# Substitutions in a minibinder against a NusB/RsmB/TIM44 domain

The target was a NusB/RsmB/TIM44 domain-containing protein from an Alphaproteobacteria bacterium.

Target sequence: MSKGSQKARNTSARLVAAQCVYDMIITGHSAQEALEAYREHRMDKPLEGVEYVPADFTLLSKIVRGVAERRTDLVDMVQGALDKRTGQSEPEALLRAILLCGAYEMLAHLDTDAPLLIAEYKAVTEAFFDEAEAKLVHAVLDRLNKSLRG

Starting binder: MSLEEILELAKKYAKKGDLKSLKNILKYLEKLIKEVKDEETIDKILYIFFFAADLYQYIVNKKNQ

This is the structural model for those sequences.
């Protein structure tokens, strides 16, 4: 019945938020379309012998809709933080999605500690990438923490 | 290998706790997403990609508890 603690559900929400934003970037789906696809097809599908934790849908929805609503501003903020790094081309779409979600929470979820957000989005990054990308996410979100939260 | 076969492999590796193989599946699917242009096919690959990522994170979280 229970699929995990609130902490685990929040961690899953951040992973799924990055996936939804990635879907929006590469396919052009709306936030609602991406969220509905998760809710209808993935959220409550346990596997025999393997259990997984469904995302906290409230947190998931806040992040995905928040990124969609503020997309231009968040893209500018992430790009500004990236421009301080030498020789960097634009990150691939999935890494951009992770950074947008992290930037949104840094900006809007002020009750959530910045070190927790950084750790959470590094963990999301590690599902898809290696150490270099996790270090990039850490550096970008730390820069946004200093500029947005002081 | 069909998308259905990839999904079953992801489930198999998740049951074994084989994070390395599961991550290799994730990297392969992301590369495939970049190469495919058909919208319906992209949607199918995305479903499997995201499902495998959910399995990956579950195992990581379980190992850290």
């Amino acid at each position: 019945m229970s699929k995990g603690s609130q902490k685990a559900r929040n961690t899953s929400a951040r992973l799924v938020a990055a996936q939804c934003v990635y879907d929006m970037i590469i396919t052009g789906h709306s936030a609602q379309e991406a969220l509905e696809a998760y809710r209808e097809h993935r959220m409550d599908k346990p596997l025999e012998g393997v259990e997984y934790v469904p995302a906290d849908f409230t947190l998931l929805s806040k992040i995905v809709r928040g990124v969609a609503e503020r997309r231009t501003d968040l893209v500018d903020m992430v790009q500004g933080a990236l421009d301080k790094r030498t020789g960097q081309s634009e990150p691939e779409a999935l890494l951009r999605a992770i950074l947008l979600c992290g930037a949104y929470e840094m900006l809007a979820h002020l009750d959530t500690d910045a070190p927790l957000l950084i750790a959470e989005y590094k963990a999301v990054t590690e599902a898809f990438f290696d150490e270099a990308e996790a270090k990039l996410v850490h550096a970008v979100l730390d820069r946004l923490n200093k500029s947005l939260r002081g | 290998m069909s998308l259905e076969e990839i999904l079953e492999l992801a489930k198999k590796y998740a049951k074994k706790g084989d994070l390395k193989s599961l991550k290799n599946i994730l990297k392969y699917l992301e590369k495939l997403i970049k190469e495919v242009k058909d919208e319906e096919t992209i949607d199918k690959i995305l479903y499997i990609f995201f499902f495998a990522a959910d399995l990956y994170q579950y195992i990581v979280n379980k190992k850290n508890q």

All structures and effects on binding were computational predictions, not measurements.

## Design 1

K23E/L26H/E30W/K34R, all in binder helix 2, was computed to be strongly unfavorable. No reliable complex emerged. K23 and K34 had formed salt bridges with target D130 and E92, respectively. K23E plausibly turned attraction into repulsion, although its effect was not isolated.

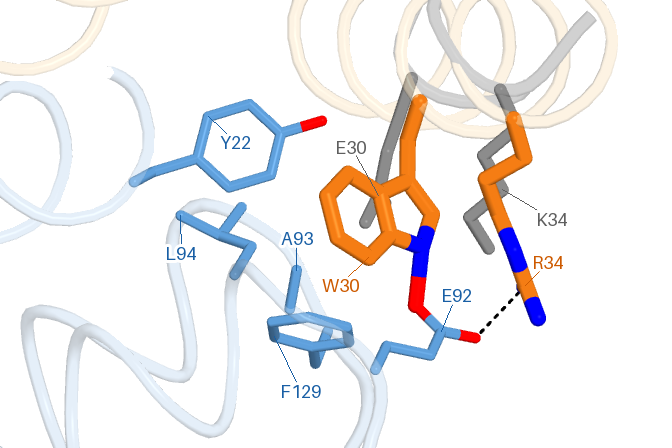
E30W and K34R near target Y22, E92 and L94, with old side chains gray, new ones orange and target residues blue. The close-ups each come from a single predicted structure, whose polar contacts are dashed; the description keeps to bonds found in a majority of the models.

## Design 2

With A14S/I42Y/L46A/Y47F, predicted binding was reduced. The binder could not be placed with confidence. In helix 3, L46 had rested against target Y22 and I26, and Y47 against target H41 and R42. Shortening the leucine may have removed useful hydrophobic surface.

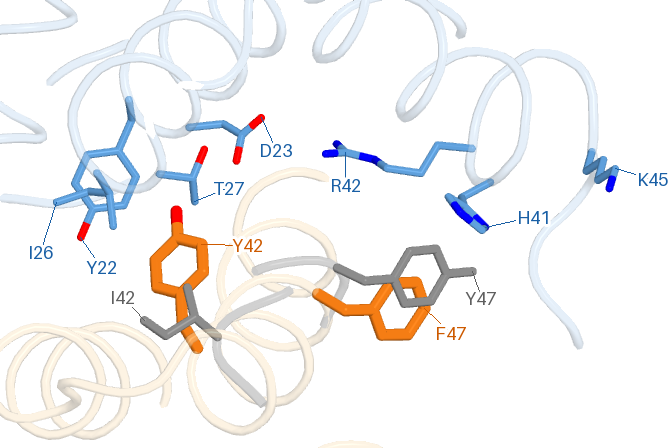
I42Y and Y47F near target I26, T27, H41 and R42.

## Design 3

F49N/L55F underperformed badly in silico. Its binding mode was uncertain. F49 had occupied a hydrophobic patch formed by target Y22, L94 and F128, which a small polar asparagine would probably cover poorly. L55F also added bulk beside target L47 and V50.

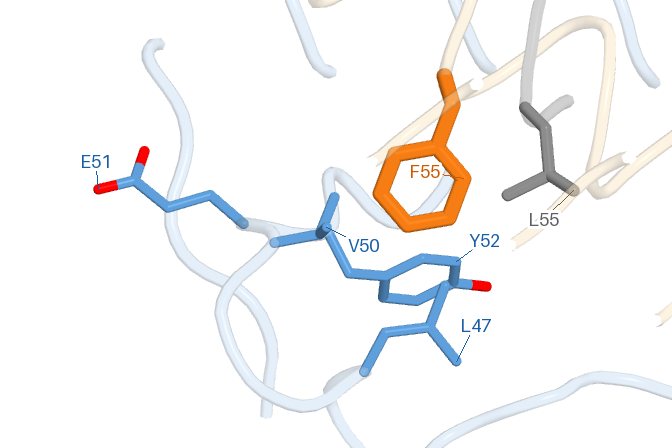
L55F near target L47, V50 and E51.

## Design 4

F51L/L55S greatly improved the modelled interface. Whereas F51 had contacted target L47, L51 reached both that residue and target V50. S55 gave up the leucine's packing and only grazed target V50 and E51. Smaller side chains may have accommodated this target loop better. This design became the baseline.

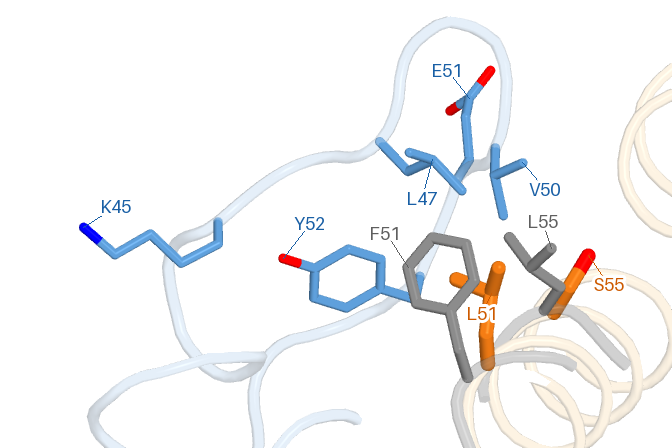
F51L and L55S beside target L47, V50 and E51.

## Design 5

Computed binding fell sharply with L51Y/Y58S. No dependable arrangement was found. Y58 had hydrogen-bonded to target E51 and lain against target E51, Y52 and V53, a surface too broad for serine to cover. Restoring an aromatic ring at binder position 51 may also have crowded the loop.

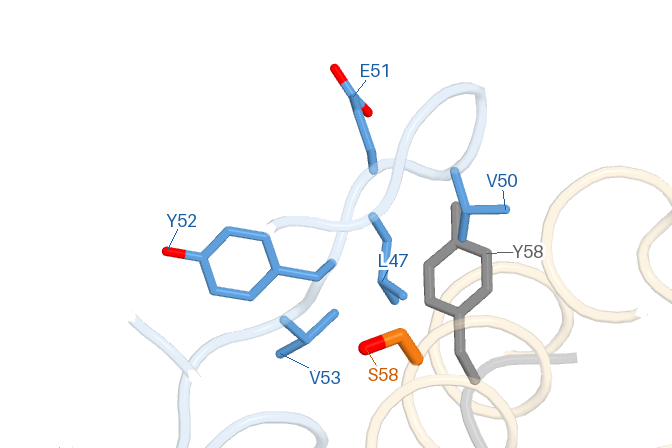
Y58S near target E51, Y52 and V53.

## Design 6

Y47A/F49L made the modelled interface deteriorate markedly. Y47 had leaned on target R42, but alanine made no lasting contact. L49 retained only a glancing contact with target F128, giving up target Y22 and L94. The smaller side chains apparently left both surfaces poorly covered.

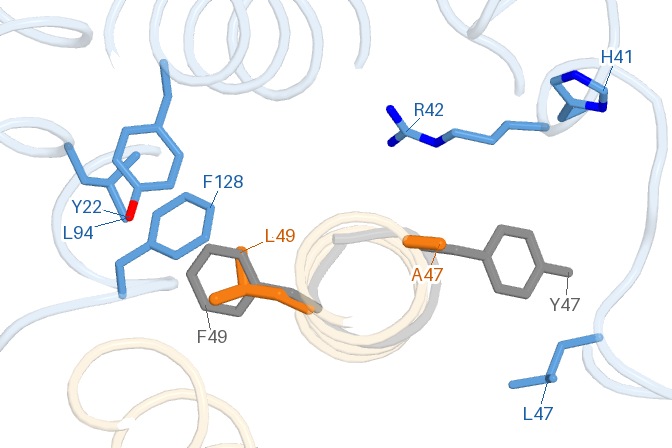
Y47A and F49L near target Y22, R42, L94 and F128.

## Design 7

F50Y/D54E/Y56W/Y58F was computed to be highly unfavorable. The binder shifted, and Y50 hydrogen-bonded to target D23 and the backbone of target A34. E54 kept the salt bridge to target R42, while W56 met target L15 instead of A127. F58, lacking the hydroxyl, lost its hold on target E51, Y52 and V53, and L46 left target Y22 and I26. The new contacts apparently did not compensate.

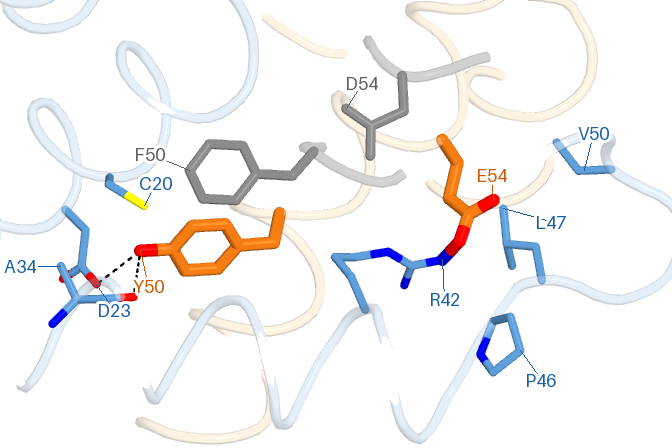
F50Y and D54E near target C20, D23, A34 and R42.

## Design 8

Predicted binding was much reduced by K27R/F50Y. R27 preserved the salt bridge to target D130. Y50 gained a hydrogen bond to the backbone of target Q19 but lost contact with target Y22, and Y47 separated from target R42. These modest changes did not clearly explain so large a drop.

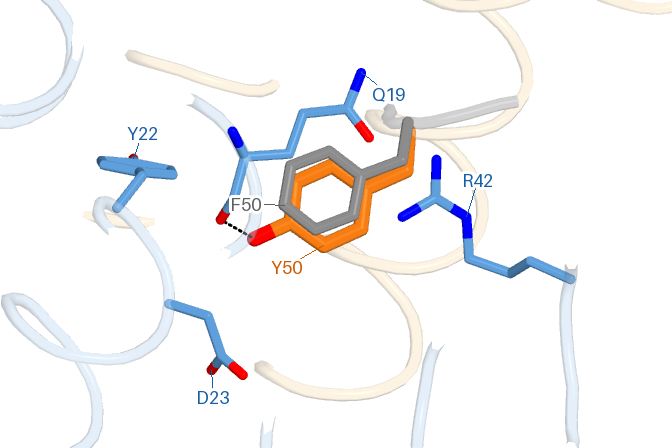
F50Y among target Q19, Y22, D23 and R42.

## Design 9

L7R/K15D, in helix 1, underperformed by a wide margin in silico. R7 only brushed target L47. K15 had lain against target G49, but the shorter aspartate scarcely reached the loop, and both K11 and L51 lost target V50. A negative charge may also have been unwelcome near target E48.

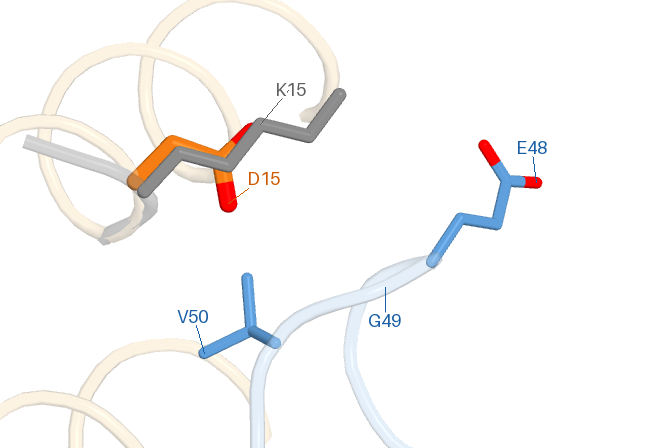
K15D beside target E48, G49 and V50.

## Design 10

With K15R/D43W, computed binding went down steeply. R15 hydrogen-bonded to the backbone of target E48, K11 formed a salt bridge with that residue, and W43 settled against target H29. L51 lost target V50, but the contacts otherwise offered little explanation.

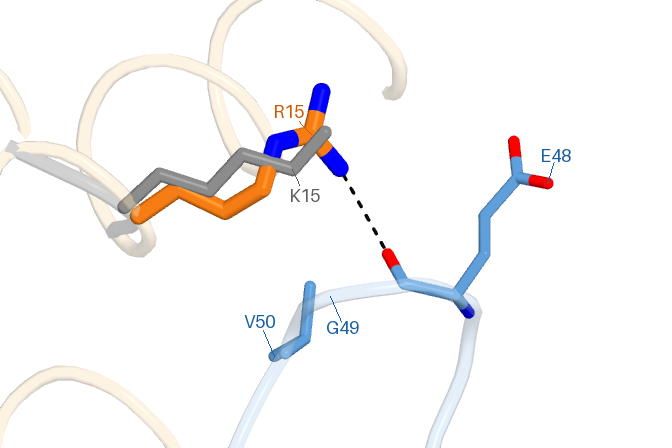
K15R beside target E48, G49 and V50.

## Design 11

F50Y/D54E outperformed the baseline in silico. Y50 exchanged contacts with target Y22 and R42 for target V16, C20 and Y38, while staying against target Q19. The longer E54 kept the salt bridge to target R42, hydrogen-bonded to target Y38 instead of Q19, and reached target V16 and Y52.

Both substitutions were carried forward. Design 7 had also contained them, which implicated Y56W, Y58F or both in its decline. Comparison with design 8 suggested that Y50 might depend on E54, although K27R confounded that reading.

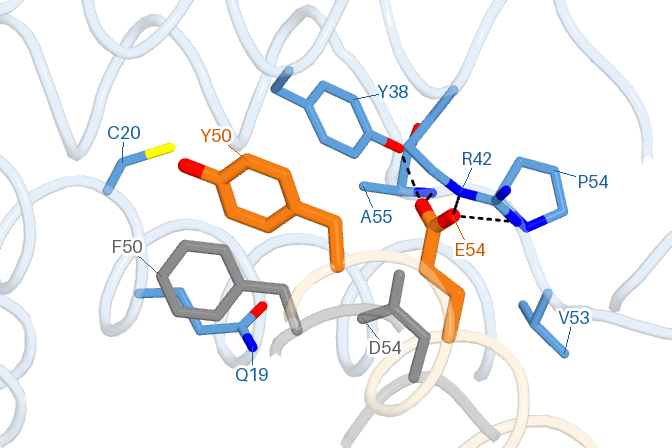
F50Y and D54E near target Q19, C20, Y38 and R42.

## Design 12

The modelled interface deteriorated severely with E30D/Y47T/E54D/Y58F. The complex could not be resolved with confidence. Shortening the acids may have disrupted the hydrogen bonds from E30 to target Y22 and from E54 to target Y38. The design also removed the Y47 ring from target H41 and the Y58 hydroxyl from beside target E51.

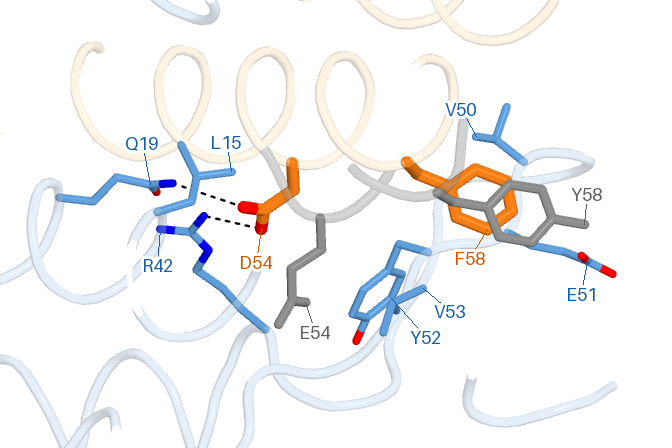
E54D and Y58F near target R42, E51, Y52 and V53.

## Design 13

L26T/K34A/E39D/A53L was computed to be very unfavorable. T26 still met target F128, but A34 only skimmed target I26, and D39 lost the hydrogen bond to target H29. L53 contacted target Q19 and F128 instead of L15. Its bulk may have displaced neighbors, since the salt bridge from K27 to target D130 also disappeared.

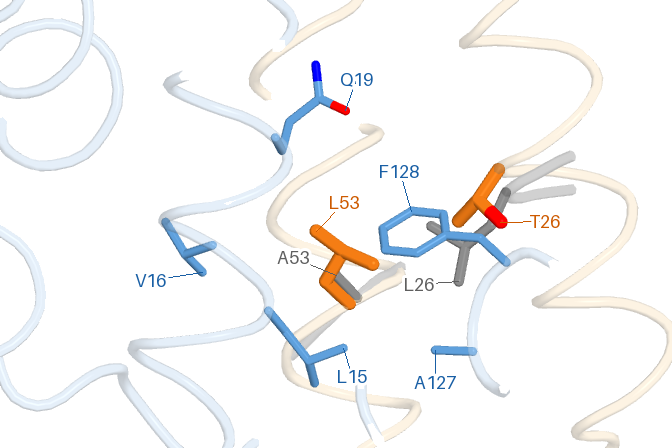
A53L and L26T near target L15, Q19 and F128.

## Design 14

K15R/L51M reduced predicted binding. R15 again hydrogen-bonded to the backbone of target E48, and M51 kept target L47 while reaching target H41. The contacts did not account for the decline. Both designs containing K15R had lost ground, though neither tested it alone.

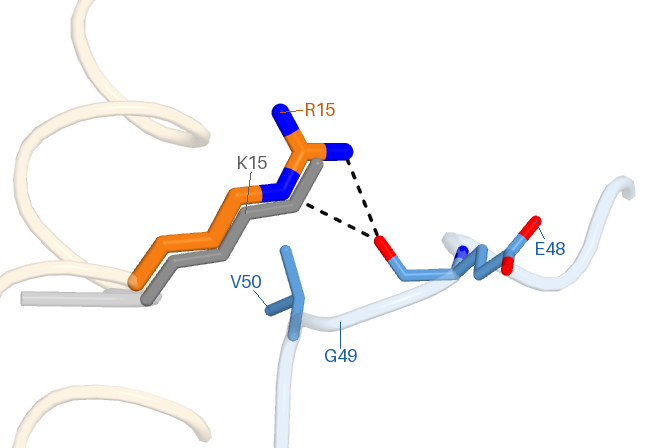
K15R near target E48, G49 and V50.

## Design 15

Computed binding dropped substantially with E30V/Y47A. Valine removed a negative charge near target E92, but also gave up the hydrogen bonding to target Y22 and most of the packing against target Y22 and L94. A47 hardly reached target H41. These losses seemingly outweighed a new salt bridge between K34 and target E92.

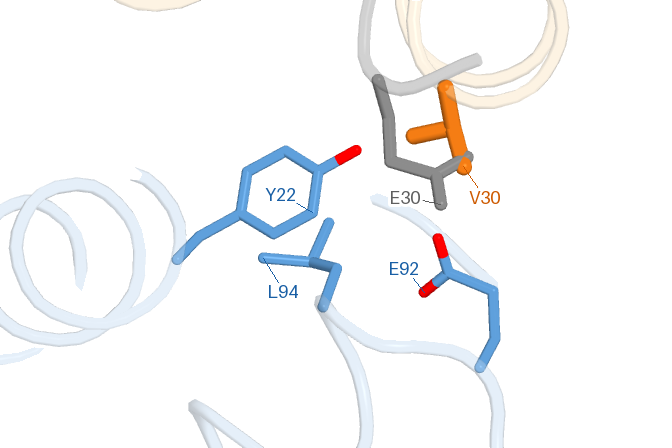
E30V near target Y22, E92 and L94.

## Design 16

Predicted binding was improved by K34N/I45L/L46M/N61M. N34 hydrogen-bonded to target Y22 as E30 let go of it, and M46 lay against target Q19 and Y22 instead of D23. M61 extended the asparagine's contact with target A8 to target T11 and V53, while L45 stayed clear of the target. The flexible, nonpolar methionines may have filled the interface better, but no substitution was isolated. All four were kept.

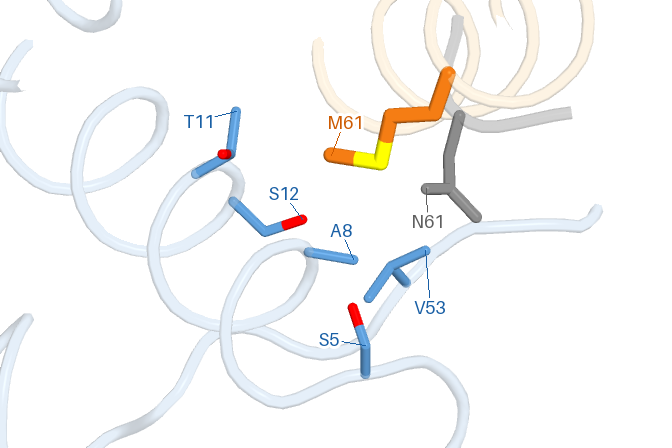
N61M near target A8, T11 and V53.

## What the predictions favor

Design 16 was the best overall, with a confidently modelled interface and predicted binding far above that of the starting binder. It carried K34N/I45L/L46M/F50Y/F51L/D54E/L55S/N61M.

Final binder: MSLEEILELAKKYAKKGDLKSLKNILKYLEKLINEVKDEETIDKLMYIFYLAAESYQYIVMKKNQ

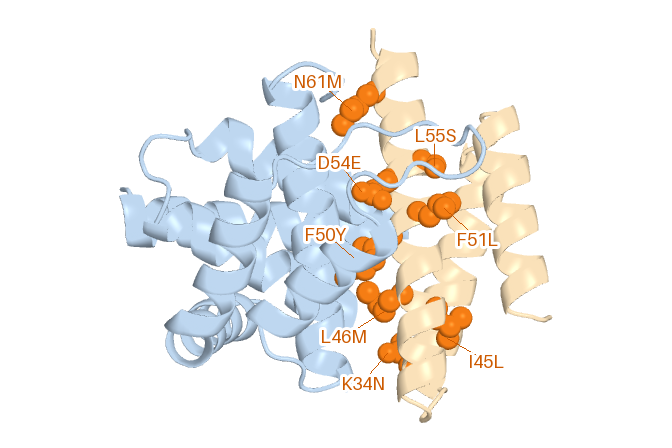
The final complex, with the target pale blue, the binder pale orange and side chains that differ from the start shown as orange spheres.

Because substitutions were tested in groups, preferences at single positions remained inferences. Helix 3 carried most of the interface. There the predictions favored aromatic side chains: F49 against target Y22 and F128, Y47 against target H41, and Y58 against target E51 and Y52. Y50 was favored together with E54, which was long enough to bond with both target Y38 and R42.

Beside target L47 and V50, the predictions preferred a moderate-sized L51 with a small S55. The best design also placed nonpolar M46 against target Q19 and Y22, M61 against target A8, T11 and V53, and a small A53 against target L15 and F128. On helix 2, positively charged K23 and K27 paired with target D130, and polar N34 bonded to target Y22.

The changes to avoid, as far as the predictions showed, were shrinking binder positions 47, 49 or 58, reversing the charge of K23, replacing K15 or E30, and adding bulk at positions 51, 53, 55 or 56. Each appeared only in designs with lower computed binding, sometimes despite new hydrogen bonds.